The target is a DUF86 domain-containing protein from Anaerolineae, or possibly one domain of it. Its binding site is mostly helical, a stretch of hydrophobic side chains bordered by polar and charged ones.

Target sequence: MRSEAQYLIDMVEAADAVARFLDGIERDAFLQDELRQSAVIQKIGVIGEAAGKISPELRGRYPDVSWSKIVGMRNLLVHGYFSIKETIVWTTATQSVPQLRTRISKILVQEFGIKL

The starting binder is a 65-residue minibinder with three helices: MLSPKAQRAQEILRRFFASGPNAEKAITDEDIKVLEDIADDENNQIDMFPVMEALLSVRYRRENQ

Predicted starting complex, target first:
Amino acid sequence: MRSEAQYLIDMVEAADAVARFLDGIERDAFLQDELRQSAVIQKIGVIGEAAGKISPELRGRYPDVSWSKIVGMRNLLVHGYFSIKETIVWTTATQSVPQLRTRISKILVQEFGIKL
Amino acid sequence: MLSPKAQRAQEILRRFFASGPNAEKAITDEDIKVLEDIADDENNQIDMFPVMEALLSVRYRRENQ
Repeated sequence: MRSEAQYLIDMVEAADAVARFLDGIERDAFLQDELRQSAVIQKIGVIGEAAGKISPELRGRYPDVSWSKIVGMRNLLVHGYFSIKETIVWTTATQSVPQLRTRISKILVQEFGIKL
Repeated sequence: MLSPKAQRAQEILRRFFASGPNAEKAITDEDIKVLEDIADDENNQIDMFPVMEALLSVRYRRENQ
């Protein structure tokens, strides 16, 4: 039985993995690196899966997070072969994922007293 | 302050997500290109999760019709 705190931690850890995968990597190098692209997409999927496990009550307390869009994105990733441009993956991974990581870490502190 | 391209992308997303089951029909090929091109705007500050969902949704529906 996995707690809500653990699902939030899963999101932070997946976001941190994305950051590690991209550390020192320039955009043009990422666009030519199918292995790294696949690894990043997998972690973005983990973020969405964990977000879907967070209760509606907790999600309702933090409406500034795009919970439904994050979950909806993941649900589509598992049903389709990827036909999204790698430039979209890059911008998501370098801008939106770190912003989400920051917000989720604050939720962990506020709801559970967990400082990562 | 959003760039004109980011403002246009936000409007496309608002229309897409307001459309419910008909969301794919609410956006054009030109709209899709605007959403895809937002990744090349280094100054854009829009949330990319809705962009990803919208683009994945359109491609999924087209591949399954």

All structures here are computed models of the two proteins together, so every binding outcome is a prediction rather than a measurement. Mutations are always in the binder, and each mutant is built on the running best and compared with it.

What does Phe17His+Leu56Met+Arg59Ile do to the starting design? The binder's Phe17 rests against the target's Lys69, Leu56 against the target's Leu76, Leu77 and Ile84, and Arg59 against the target's Ser83.

Result: The mutant is predicted to impair binding. His17 adds a hydrogen bond to Lys69, Met56 keeps the leucine's partners and reaches the target's Phe82, and Ile59 only grazes Phe82 and Ser83. These contacts do not clearly explain the loss, and the starting design stays.

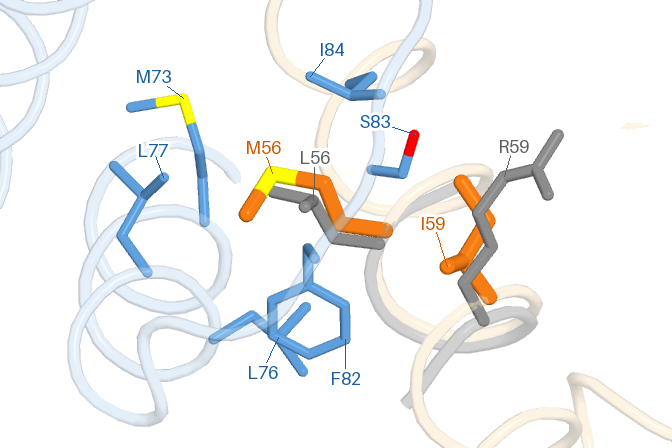
Leu56Met and Arg59Ile near the target's Leu76, Leu77, Ser83 and Ile84, with old side chains in gray, new ones in orange and target residues in blue. In every panel, a dashed line is a polar contact in that particular model; the text follows the consensus of the predictions, so the two can differ.

How does Pro50Ala+Glu53Phe fare? Both positions are in the binder's third helix, where Pro50 touches the target's Lys69 and Glu53 lies over the target's Lys69, Gly72 and Met73.

Result: Predicted binding improves, and this mutant becomes the running best. Ala50 and Phe53 keep those contacts, and the ring extends to the target's Leu76. The binder's Asn44 and Ile46 also gain hydrogen bonds to the target's Gln95. An aromatic ring probably suits this largely nonpolar surface better than a carboxylate does, though the alanine may contribute too.

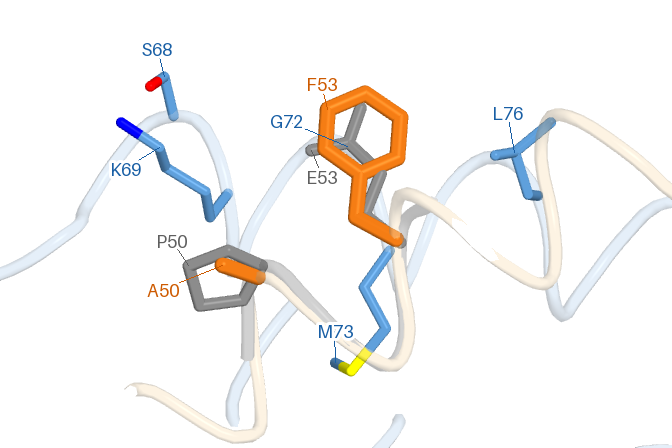
Glu53Phe and Pro50Ala beside the target's Lys69, Gly72, Met73 and Leu76.

What about Ala39His+Ile46Met? Ala39, in the binder's second helix, nestles against the target's Thr87 and Ile88 and makes a backbone hydrogen bond to its Thr91. Ile46, in the following loop, bonds through its backbone to the target's Gln95.

Result: The pair is predicted to impair binding. His39 hydrogen-bonds to the target's Arg27 but loses Ile88 and Thr91, and the salt bridge from the binder's Asp40 to Arg27 disappears. Met46 lets go of Gln95. The larger histidine may keep the helix from settling close.

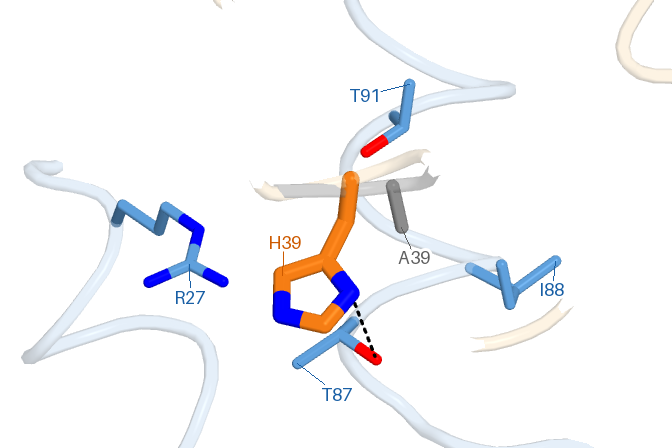
Ala39His with the target's Arg27, Thr87, Ile88 and Thr91.

What happens with Phe53Ser+Tyr60Glu? The binder's Phe53 covers the target's Lys69, Gly72, Met73 and Leu76, while Tyr60 meets the target's Leu76, His79 and Phe82.

Result: Binding is impaired in the prediction. Ser53 reaches only Met73, and Glu60 only Leu76. Replacing both rings with polar groups probably leaves hydrophobic surface uncovered, although this mutant alone cannot say which ring matters more.

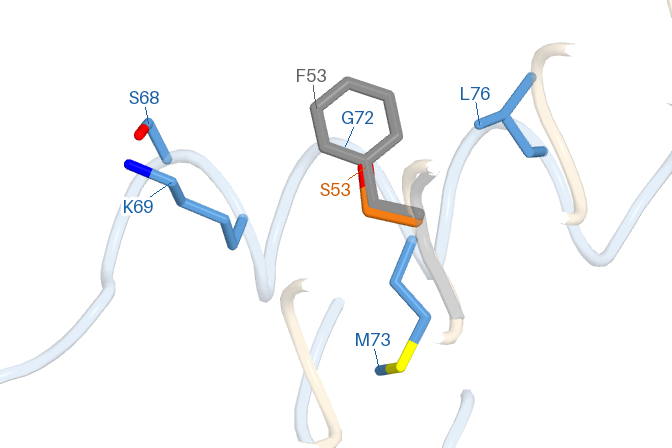
Phe53Ser beside the target's Lys69, Gly72, Met73 and Leu76.

Where does Phe17Leu+Ile46Thr+Phe49Met lead? The binder's Phe17 touches the target's Lys69, and Ile46 bonds to the target's Gln95. Phe49, in the third helix, sits among the target's Ile70, Met73, Thr92, Ser96, Val97 and Leu100.

Result: This combination is predicted to impair binding severely. Leu17 still touches Lys69, but Thr46 loses the Gln95 bond and Met49 no longer meets Thr92 or Ser96. A flexible methionine likely fills this pocket less well than a flat, rigid ring, though the other mutations may share the blame.

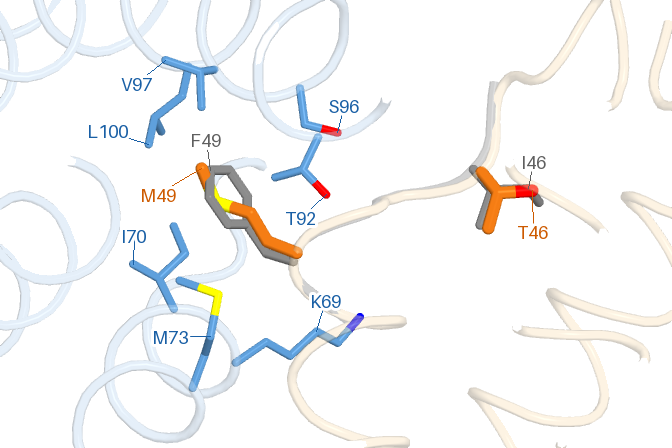
Phe49Met and Ile46Thr with the target's Ile70, Met73, Thr92, Ser96, Val97 and Leu100.

What is the effect of Phe17Glu+Leu56Phe+Glu63Leu? The binder's Phe17 leans on the target's Lys69. Along the third helix, Leu56 contacts the target's Leu76, Leu77 and Ile84, and Glu63 the target's Phe82.

Result: The model predicts impaired binding. Glu17 forms a salt bridge with Lys69 and Phe56 additionally reaches the target's Met73, but Leu63 finds no lasting partner. The binder's Met48 and Leu55 both lose the target's Ile88, suggesting that the bulkier ring shifts the helix.

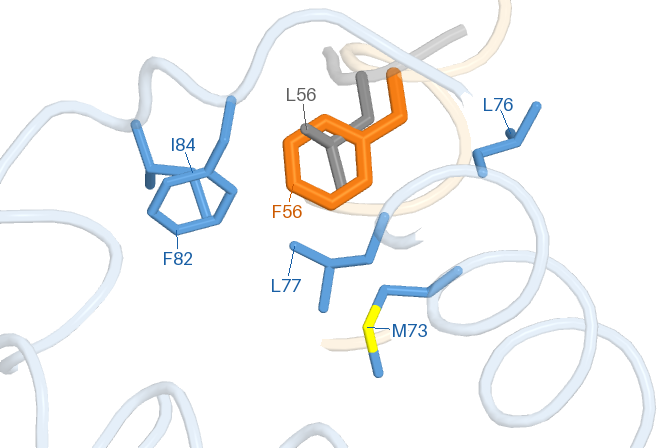
Leu56Phe among the target's Met73, Leu76, Leu77 and Ile84.

How does Asp47Asn+Leu56Phe compare? Asp47, in the loop before the binder's third helix, hydrogen-bonds to the target's Ser66, and Leu56 lies against the target's Leu76, Leu77 and Ile84.

Result: Predicted binding is greatly impaired. Asn47 keeps the Ser66 bond. Phe56 again adds the target's Met73, and the binder's Leu55 again loses the target's Ile88. That repetition points to crowding at position 56, though removing the aspartate's charge could also matter.

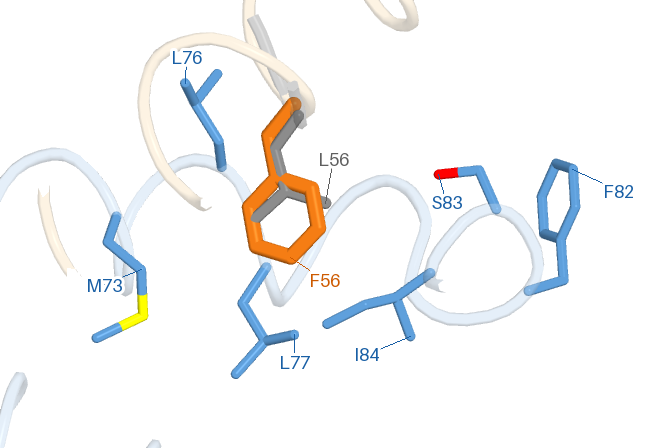
Leu56Phe next to the target's Met73, Leu76, Leu77 and Ile84.

What comes of Ala39Leu+Gln45Ser? The binder's Ala39 sits close to the target's Thr87, Ile88 and Thr91, while Gln45, in the loop, just brushes the target's Gln95.

Result: The mutations are predicted to impair binding sharply. The binder cannot be placed reliably on the target, so there are no new contacts to interpret. Together with the earlier histidine mutant, this hints that position 39 has little room for a larger side chain.

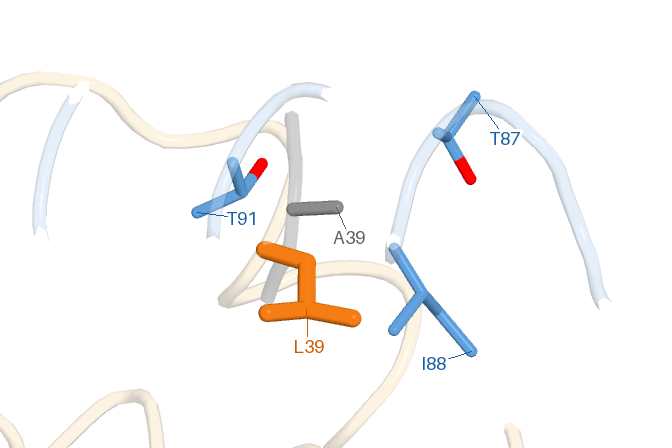
Ala39Leu with the target's Thr87, Ile88 and Thr91.

What does Met48Tyr+Arg59Ser change? The binder's Met48 lies against the target's Ile88, Thr91 and Thr92, with a backbone hydrogen bond to its Ser96. Arg59 hydrogen-bonds to the backbone of the target's Ser83.

Result: This pair is expected to impair binding. Both hydrogen bonds survive, but Tyr48 trades Ile88 for the target's Gln95. The binder's Asn44 and Ile46 lose their bonds to Gln95, and its Glu36 loses a salt bridge to the target's Lys85. The tyrosine may be displacing the neighboring loop.

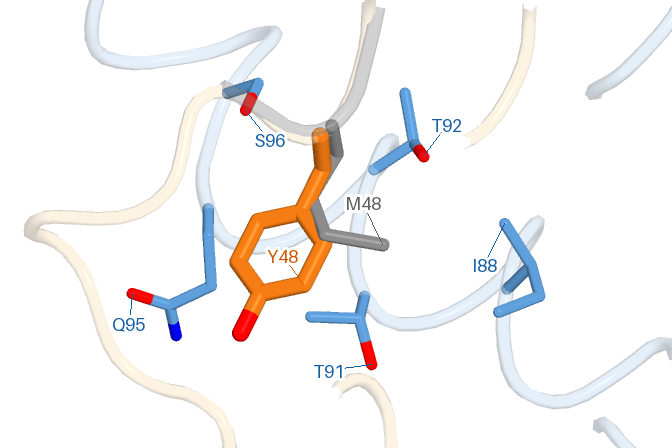
Met48Tyr near the target's Ile88, Thr91, Thr92, Gln95 and Ser96.

How does the binder respond to Ile12Val+Phe17Asp+Gln45Gly? In its first helix, Ile12 has no persistent contact with the target and Phe17 touches the target's Lys69. Gln45 skims the target's Gln95.

Result: The mutant is predicted to improve binding and becomes the running best. Asp17 forms a salt bridge with Lys69, Val12 and Gly45 add no contacts, and the binder's Met48 loses the target's Ile88. Charge pairing plausibly helps, but Glu17 made the same bridge in a mutant that fared worse. Glycine's backbone freedom in the loop or the smaller valine could also contribute.

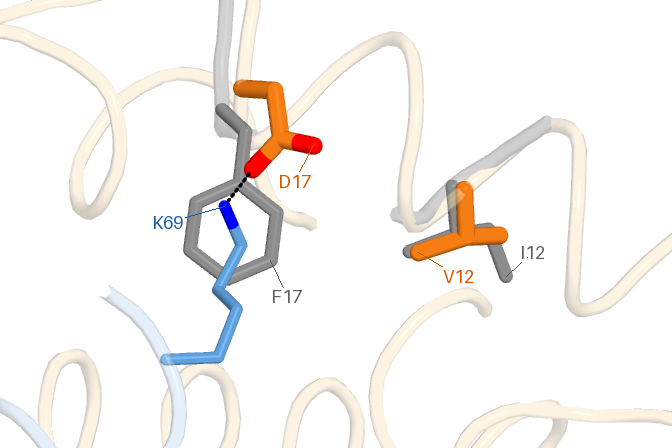
Phe17Asp and Ile12Val, with the target's Lys69.

What follows from Glu42Pro+Glu63Arg? The binder's loop residue Glu42 lightly brushes the target's Arg27, Trp90 and Gln95, and Glu63 has no lasting partner in the running best.

Result: Predicted binding is essentially unchanged, and neither mutation is kept. Pro42 only grazes Gln95, while Arg63 rests on the target's Phe82. Both positions seem peripheral.

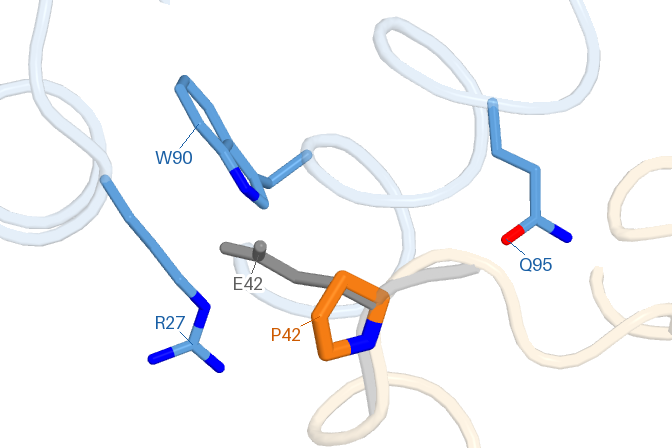
Glu42Pro near the target's Arg27, Trp90 and Gln95.

And Arg15Lys+Lys25Glu? Neither Arg15, in the binder's first helix, nor Lys25, in the loop after it, makes regular contact with the target.

Result: The prediction stays about level, so the running best stands. The new side chains also remain clear of the target, which probably explains why even a charge reversal is tolerated.

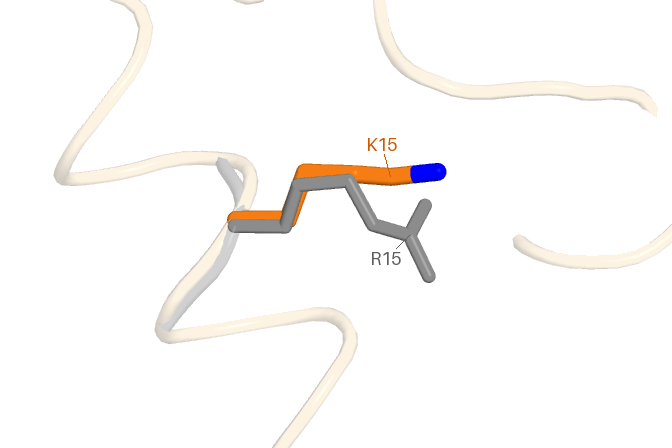
Arg15Lys, with no target residue near enough to be drawn.

What does Ser19Asn+Asn43Gly+Ala54Val do? The binder's Ser19 and Ala54, in the first and third helices, lie outside the interface. Asn43 makes a backbone hydrogen bond to the target's Gln95.

Result: Binding is predicted to stay much the same, and the mutant is set aside. Asn19 and Val54 gain no partners. Gly43 preserves the Gln95 bond, as makes sense for a contact that uses the backbone.

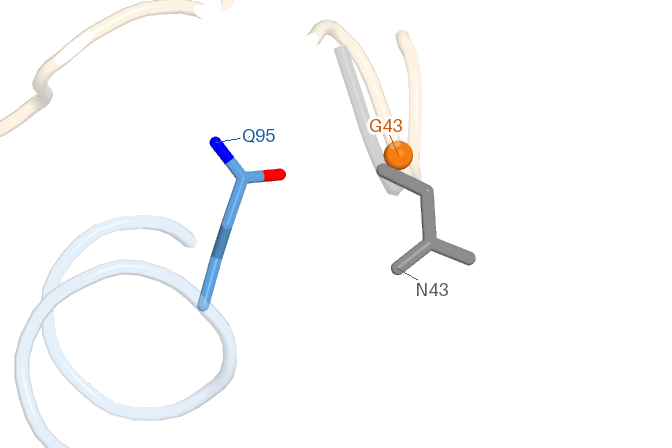
Asn43Gly beside the target's Gln95.

How about Asp40Ser+Met52Ala+Leu55Gln? The binder's Asp40 forms a salt bridge with the target's Arg27. In the third helix, Met52 contacts the target's Met73, Ile84 and Thr92, and Leu55 the target's Ile88.

Result: These mutations are predicted to impair binding badly. Ser40 loses the bridge, Ala52 reaches only Met73, and Gln55 puts a polar group against Ile88. A lost charge pair, a likely cavity and a poorer hydrophobic match could each contribute.

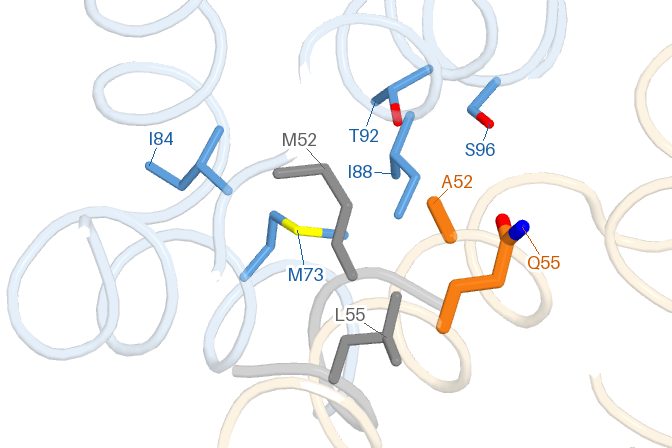
Met52Ala and Leu55Gln with the target's Met73, Ile84, Ile88 and Thr92.

What happens with Arg15Lys+Tyr60Glu? The binder's Arg15 is away from the interface, while Tyr60 lies against the target's Leu76 and His79.

Result: Predicted binding hardly moves, and the running best is retained. Lys15 stays off the target, and Glu60 touches Leu76 and the target's Phe82. Since Tyr60Glu is tolerated here, the earlier loss with Phe53Ser+Tyr60Glu probably came mainly from position 53.

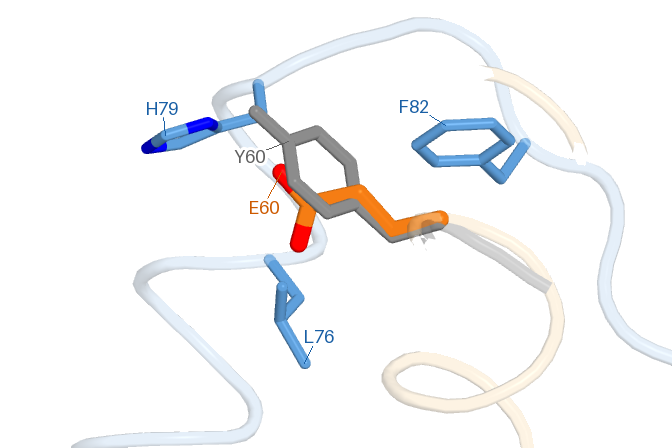
Tyr60Glu near the target's Leu76, His79 and Phe82.

What is the effect of Val34Thr+Asn43Gly+Arg59Ala? Val34, in the binder's second helix, does not engage the target. Asn43 bonds through its backbone to the target's Gln95, and Arg59 rests against the target's Ser83.

Result: The model shows no clear change in binding, so these are not carried forward. Thr34 remains uninvolved, Gly43 keeps its bond, and Ala59 only grazes Ser83. The arginine appears dispensable, suggesting that the earlier losses involving position 59 may owe more to the accompanying mutations.

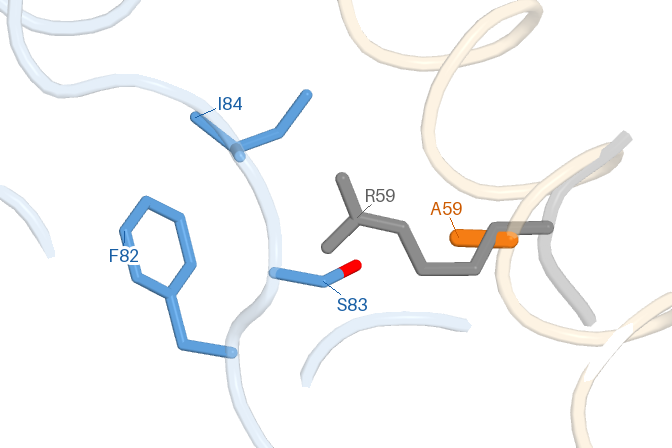
Arg59Ala beside the target's Phe82, Ser83 and Ile84.

The best design overall carries Ile12Val+Phe17Asp+Gln45Gly+Pro50Ala+Glu53Phe. It is predicted to bind better than the starting design, and its interface is modeled with confidence.

Final sequence: MLSPKAQRAQEVLRRFDASGPNAEKAITDEDIKVLEDIADDENNGIDMFAVMFALLSVRYRRENQ

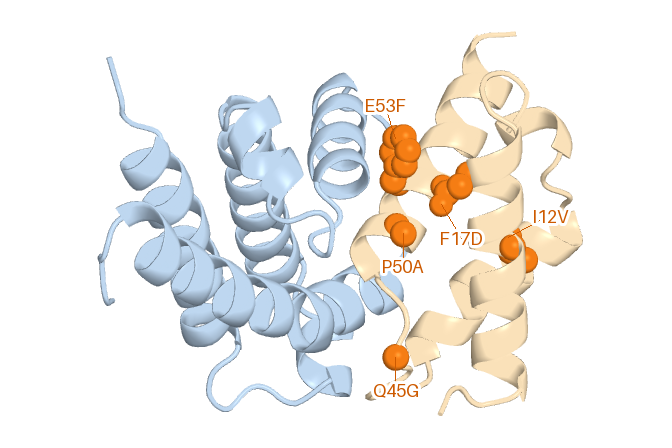
The final complex, with the target in pale blue, the binder in pale orange and side chains that differ from the start as orange spheres.

Since every mutant combines several changes, single positions are judged by inference. The predictions favor a closely fitted hydrophobic face on the binder's third helix: Phe49 in the pocket around the target's Ile70, Val97 and Leu100, and Phe53 across the target's Gly72, Met73 and Leu76. Medium-sized nonpolar side chains complete it, with the binder's Met48, Met52, Leu55 and Leu56 covering the target's Thr92, Ile84, Ile88 and Leu77.

Around that face, the predictions favor a small alanine at binder position 39, aspartates at 17 and 40 facing the target's Lys69 and Arg27, Asp47 beside the target's Ser66, and a loop whose backbone can reach the target's Gln95, with isoleucine kept at 46. Binder positions 42, 43, 59, 60 and 63 look more forgiving. The changes to avoid, on these predictions, are extra bulk at 39, 48 or 56, loss of the rings at 49 or 53, and small or polar replacements at 52 and 55.